Scientist: A tryptophan sits in a loop of our target, a DUF317 domain-containing protein, beside a set of strands. The target's sequence is: MTEHDRAGRQARPPTDPRNSWATWTTQSIISGPGGVTTAEIGPISGDLTVHTTWVDGEARLTVQYTGALDWYTVSGSPVPAPDETTARAIHQAMVNGVKTGRGASAPAPPADA

The starting design, a 63-residue minibinder, is: SEEERRRRALEAIERMYREIKERAKEYGPDDEETRDMLEAVIIYARQEGIPDEELIRILKRMN

Predicted complex (target, then binder):
Amino acid sequence: MTEHDRAGRQARPPTDPRNSWATWTTQSIISGPGGVTTAEIGPISGDLTVHTTWVDGEARLTVQYTGALDWYTVSGSPVPAPDETTARAIHQAMVNGVKTGRGASAPAPPADA
Amino acid sequence: SEEERRRRALEAIERMYREIKERAKEYGPDDEETRDMLEAVIIYARQEGIPDEELIRILKRMN
């Protein structure tokens, strides 16, 4: 059983980029030891699902035990993201952080090298 | 402020739902991406501290 990706985004980009939004969900990530640090209940680990909503220039990162009703805020969320590409990279970095574990927090926005 | 953050969150939900309704009209009510977008609004609202009952009222008002 592996993770599953879902994406939701506008069928057309809005005229004003500030009105753009997108979402990504990666289900059934098996966390590394120490899991992900959440604002509400501290670290959680095991079979986790990550959801990211990018809106108003911010990527908001949440995590749940897969199949549960409650979602928890990843510590360090929201993360600034000026465009959808940056937000998608942040989501993927969060997924990788979950796999690493060690109480992972929200990734920093990618620096412009 | 918390009041300003709540206002911004409600505005974002309304923008997202407006897009969802337009997509449902274009691609039909059972469109998979449309359903994923609605799930995203629900998760976002919960993260912003908006109770499900309040979200339902907001969305019904927009229909």

How do they meet?

Colleague: The binder's first helix lies against that tryptophan, W21, while its second crosses the strands. All structures and outcomes here are computed rather than measured.

Scientist: Is the interaction likely to be reinforced by E19R/Y27W?

Colleague: No, it is predicted to be undermined. The binder's E19 rests against target Q10 and W21, while its Y27 has no steady partner. The mutant cannot be placed reliably, and either mutation could be responsible.

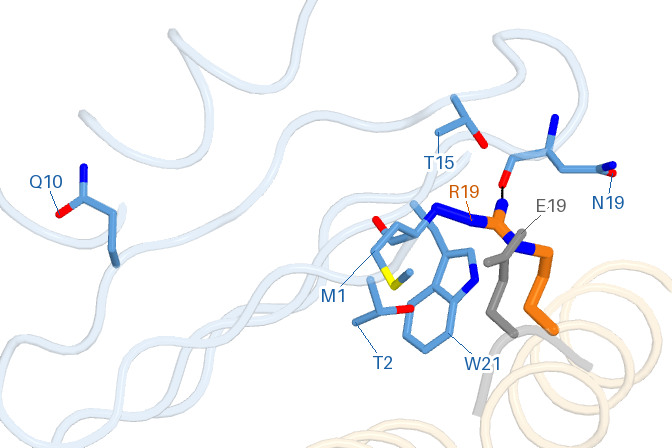
E19R near target Q10 and W21, with the old side chain gray, the new one orange and target residues blue. Only one of the repeated predictions is pictured each time, with dashes for its possible hydrogen bonds; the text goes by what most predictions agree on, which may be fewer bonds.

Scientist: What is your verdict on A40H: help, hindrance or neither?

Colleague: A major predicted hindrance. The binder's A40, in the second helix, sits against T23 on a target strand. Histidine leaves the binding mode uncertain, probably because its ring needs more room than a methyl group.

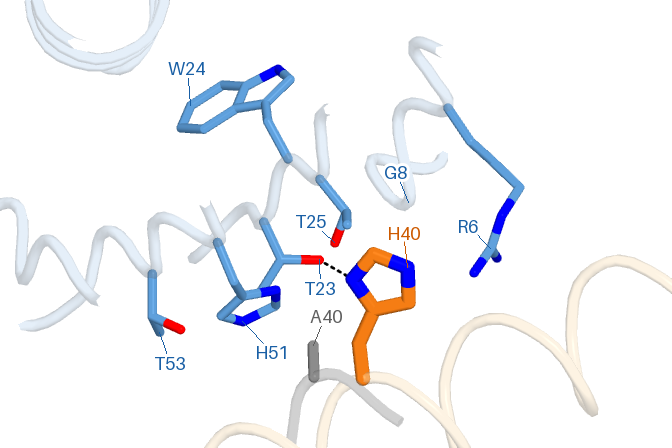
A40H with target T23, T25, H51 and T53.

Scientist: After R8F/A40L, does the binder hold on more or less avidly?

Colleague: Far less avidly, the prediction says, with no dependable arrangement. The binder's R8 only grazes target D56, so I suspect leucine crowding target T23, though the two effects aren't separated.

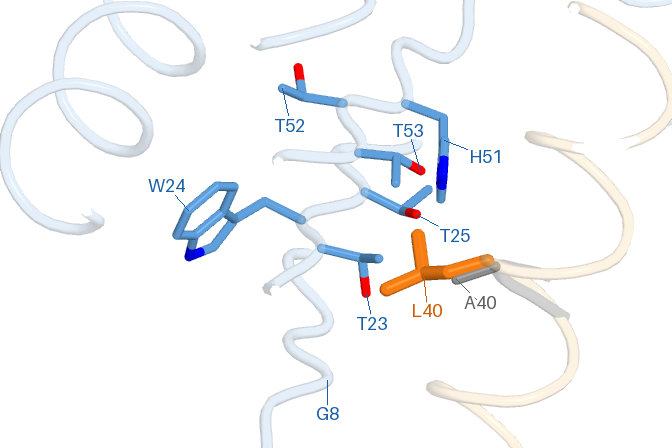
A40L overlaid on the earlier design's pose, with target T23, H51 and T53.

Scientist: Describe the change in predicted affinity from R23N.

Colleague: Predicted affinity holds about steady. In the binder's first helix, arginine brushes target A11 and asparagine brushes target R12 instead, so little seems at stake.

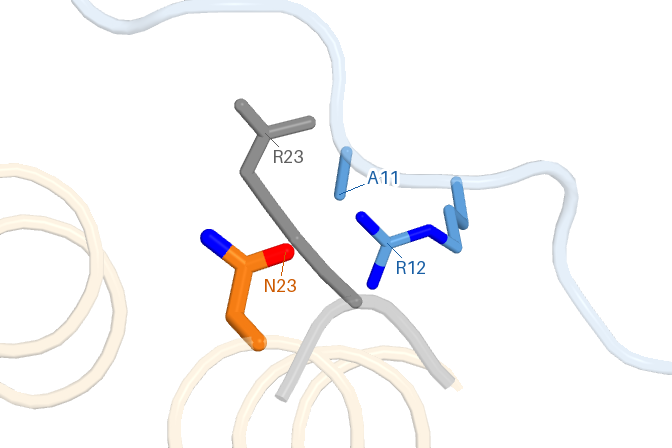
R23N with target A11 and R12.

Scientist: Would the E19R/A40G mutant lose its grip?

Colleague: Yes, its modelled grip loosens sharply, and its position becomes unclear. Glycine removes the methyl that meets target T23 and tends to destabilize helices, while arginine reverses the charge beside target W21. Either might matter.

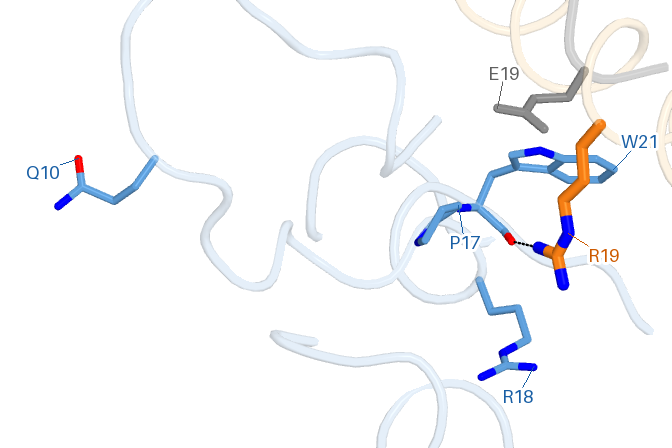
E19R with target Q10, P17, R18 and W21.

Scientist: Is M16Y likely to strengthen the interaction?

Colleague: No, it is expected to weaken it badly. The binder's M16 lies against target W21, and tyrosine yields no trustworthy complex. A flexible methionine may fit around the tryptophan where a rigid ring cannot.

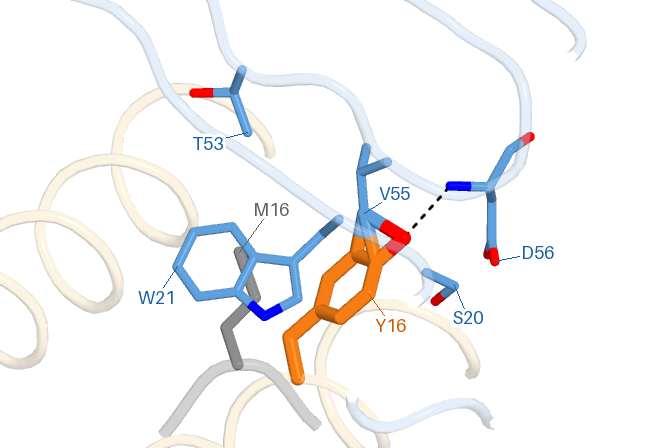
M16Y with target W21, T53, V55 and D56.

Scientist: Does I20D help, hinder or do neither?

Colleague: It hinders greatly in the model, leaving the docking unresolved. The binder's I20 also touches target W21, one helical turn along. Aspartate replaces that greasy surface with a charge, which is probably costly to bury.

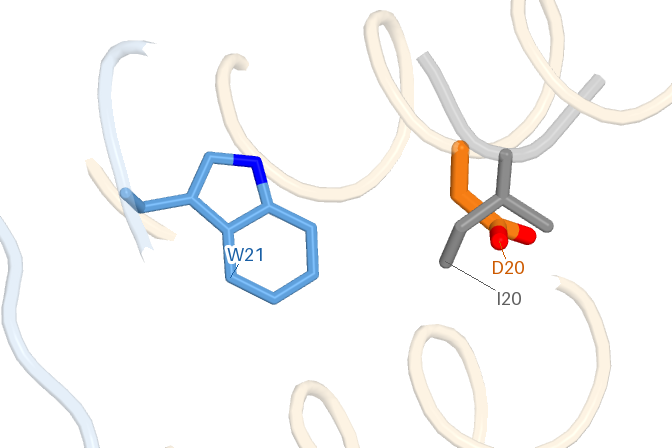
I20D with target W21.

Scientist: Is binding more or less avid after M16E/Q47R?

Colleague: Much less avid, as computed, with no clear fit. Glutamate puts a charge where methionine meets target W21. The binder's Q47 touches target T62, and arginine there might be repelled by target R60. Neither explanation is isolated.

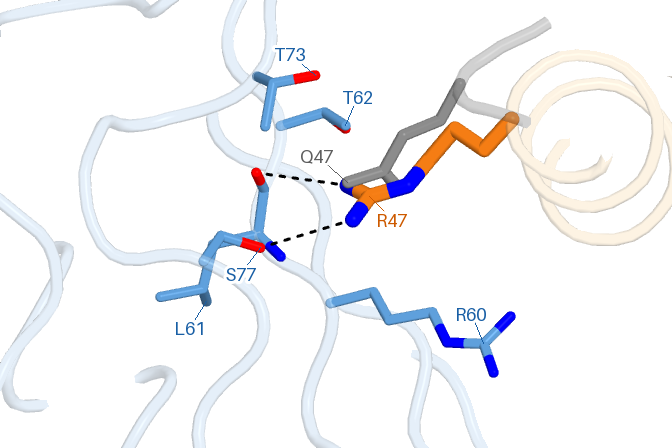
Q47R with target R60, T62, T73 and S77.

Scientist: What happens to predicted affinity with I43S/Y44L?

Colleague: Predicted affinity falls steeply. In the second helix, the binder's I43 meets target H51 and W71, and its Y44 covers target T53, V55 and R60. Shrinking both presumably strips away nonpolar contact, and the mutant finds no convincing placement.

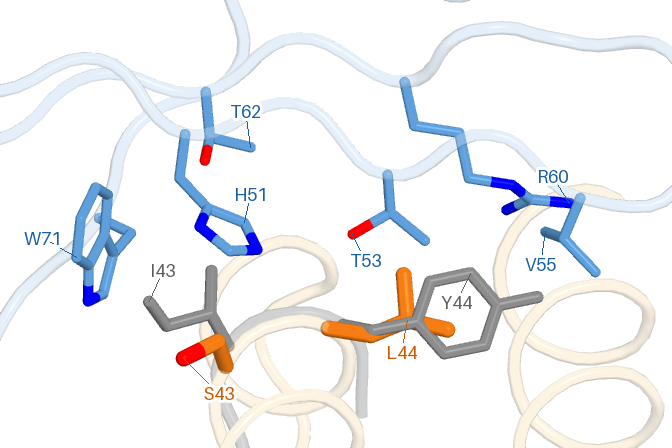
I43S/Y44L with target H51, T53, V55, R60 and W71.

Scientist: Would E33A/I43V loosen the grip?

Colleague: Yes, the predicted grip loosens, leaving the geometry in doubt. The binder's E33 hydrogen-bonds to the backbone of target R9, which alanine's side chain cannot do. Valine offers target H51 and W71 one carbon less. Both losses could contribute.

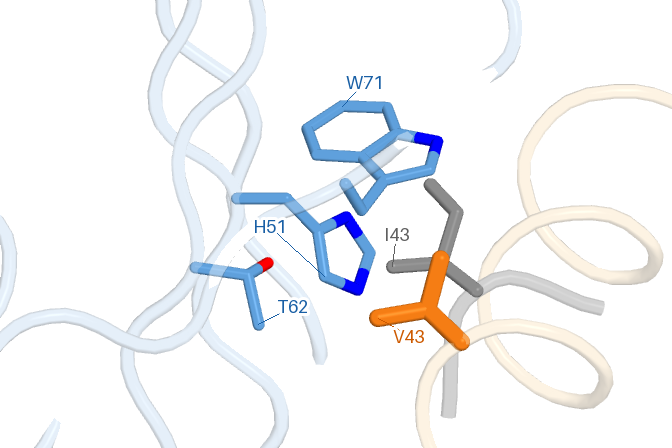
I43V with target H51, T62 and W71.

Scientist: Is the interaction likely to be reinforced by A12W/E19N?

Colleague: No, it is predicted to suffer heavily, with no settled orientation. The binder's A12 sits against target V55, where tryptophan may be too large. The change beside target Q10 and W21 prevents me from blaming it alone.

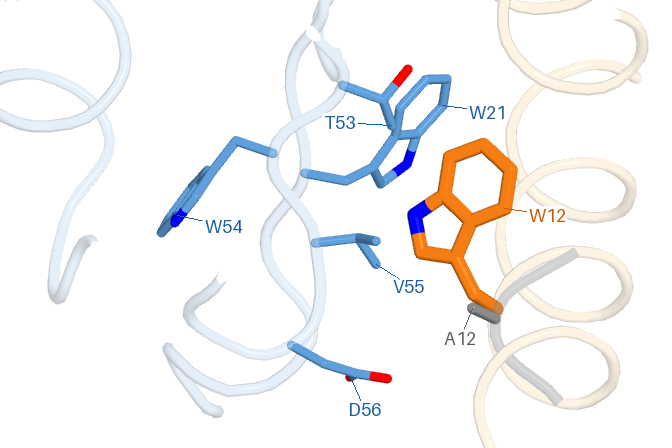
A12W overlaid on the earlier design's pose, with target W21, V55 and D56.

Scientist: And your verdict on A40M/E48R?

Colleague: A severe hindrance to modelled binding, with no reliable complex. Methionine adds bulk against target T23, and arginine turns the binder's salt bridge to target R60 into a likely repulsion. The starting design remains the current lead.

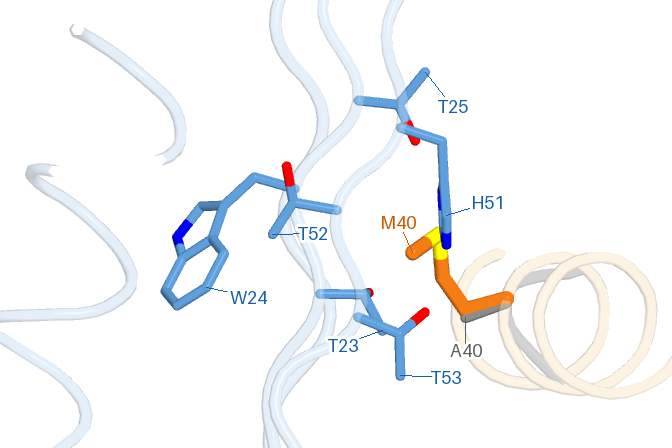
A40M overlaid on the earlier design's pose, with target T23, H51 and T53.

Scientist: After D36E/Q47Y, is binding more or less avid?

Colleague: Far more avid, by prediction, so this becomes the current lead. Where the binder's glutamine touches only target T62, tyrosine spans R60, T62 and T73 and hydrogen-bonds to S77. The binder's D36 has a salt bridge with target R6, whereas E36 merely skims R6 and A7. The contacts point toward tyrosine's broad ring and hydroxyl, but no mutant tests it alone.

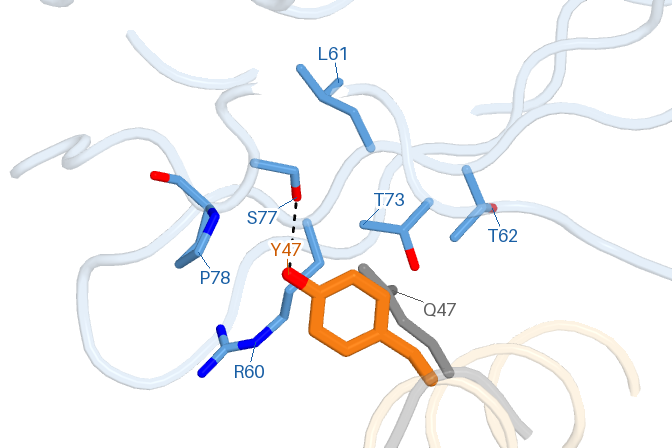
Q47Y with target R60, T62, T73 and S77.

Scientist: How does predicted affinity respond to adding R35Q/Y44F?

Colleague: Predicted affinity rises, and both mutations join the current lead. Binder position 35 has no steady target contact either way. Phenylalanine keeps tyrosine's contacts with target T53, V55 and R60, suggesting the hydroxyl is dispensable. Elsewhere, the binder's E33 settles against target G8, and its E36 against target R6. The contacts don't reveal which mutation is responsible.

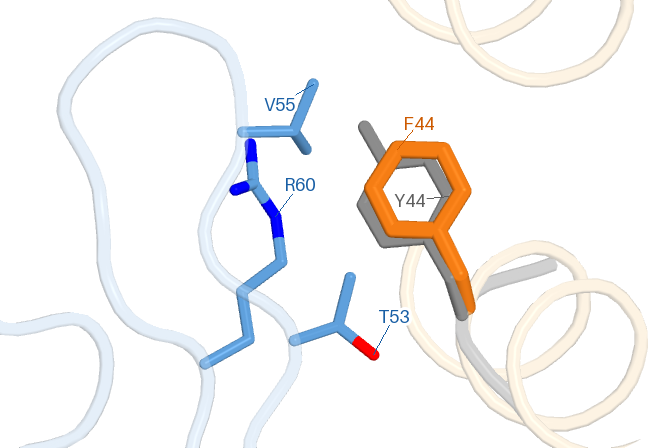
Y44F with target T53, V55 and R60.

Scientist: If E19K were added, would the grip loosen?

Colleague: Yes, the computed grip loosens a great deal. In the current lead, the binder's E19 touches target Q10, A11 and W21 and hydrogen-bonds to A11's backbone. Lysine only grazes W21, and the binder's E33 loses contact with target G8. A long, positive side chain may be unwelcome beside this arginine-bearing loop.

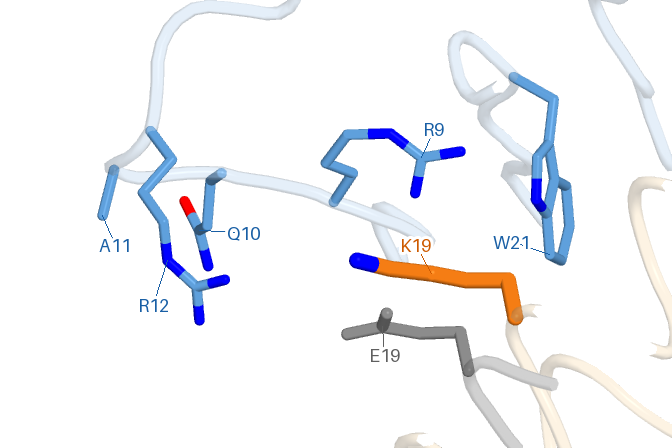
E19K with target R9, Q10, A11, R12 and W21.

Scientist: Is E19S likely to reinforce the interaction?

Colleague: Yes, it is predicted to, and it carries forward. Serine gives up glutamate's contact with target A11 but keeps Q10 and hydrogen-bonds to W21. The binder's I20 now lies against W21, and its R23 meets target A11 and hydrogen-bonds to R9's backbone. The binder's F44 loses target T53, while its R5 loses both a salt bridge with target E58 and an unfavorable closeness to R60. Negative charge thus seems unnecessary at position 19, and a small hydroxyl side chain may let its neighbors fit better.

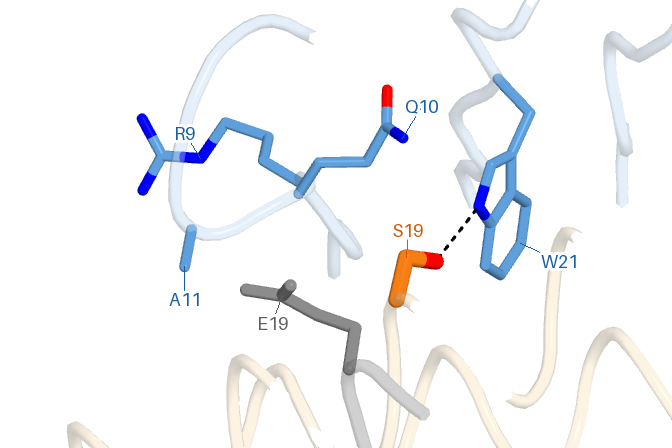
E19S with target R9, Q10, A11 and W21.

Scientist: Which design comes out best overall?

Colleague: The one carrying E19S/R35Q/D36E/Y44F/Q47Y, whose predicted binding is far better than the start's, with a confidently modelled interface. Its sequence is: SEEERRRRALEAIERMYRSIKERAKEYGPDDEETQEMLEAVIIFARYEGIPDEELIRILKRMN

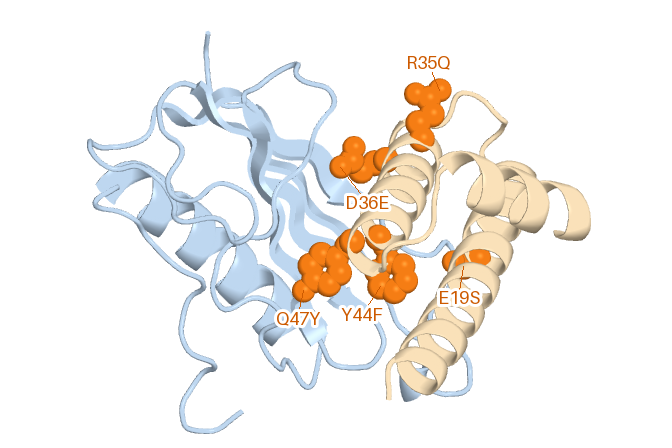
The final complex, with the target pale blue, the binder pale orange and side chains differing from the start as orange spheres.

Scientist: So what does this target want from a binder?

Colleague: Around target W21, the predictions favor nonpolar M16, I20 and M37 on the binder, with a small hydrogen-bonding serine at 19. Across the strands, they favor alanine at binder position 40 against target T23, isoleucine at 43 against H51 and W71, phenylalanine at 44 over V55 and R60, and tyrosine at 47 reaching S77. Support for 43, 44 and 47 comes from paired mutations, and M37 is never varied.

The best model also pairs the binder's E26, E33, E36 and E48 with target R12, R9, R6 and R60, respectively, and the binder's R15 with target D56. The predictions argue against bulk at binder position 40, tyrosine at 16, aspartate at 20 and positive charge at 19. Less certainly, they discourage enlarging A12, shrinking I43 or reversing the charge of E48.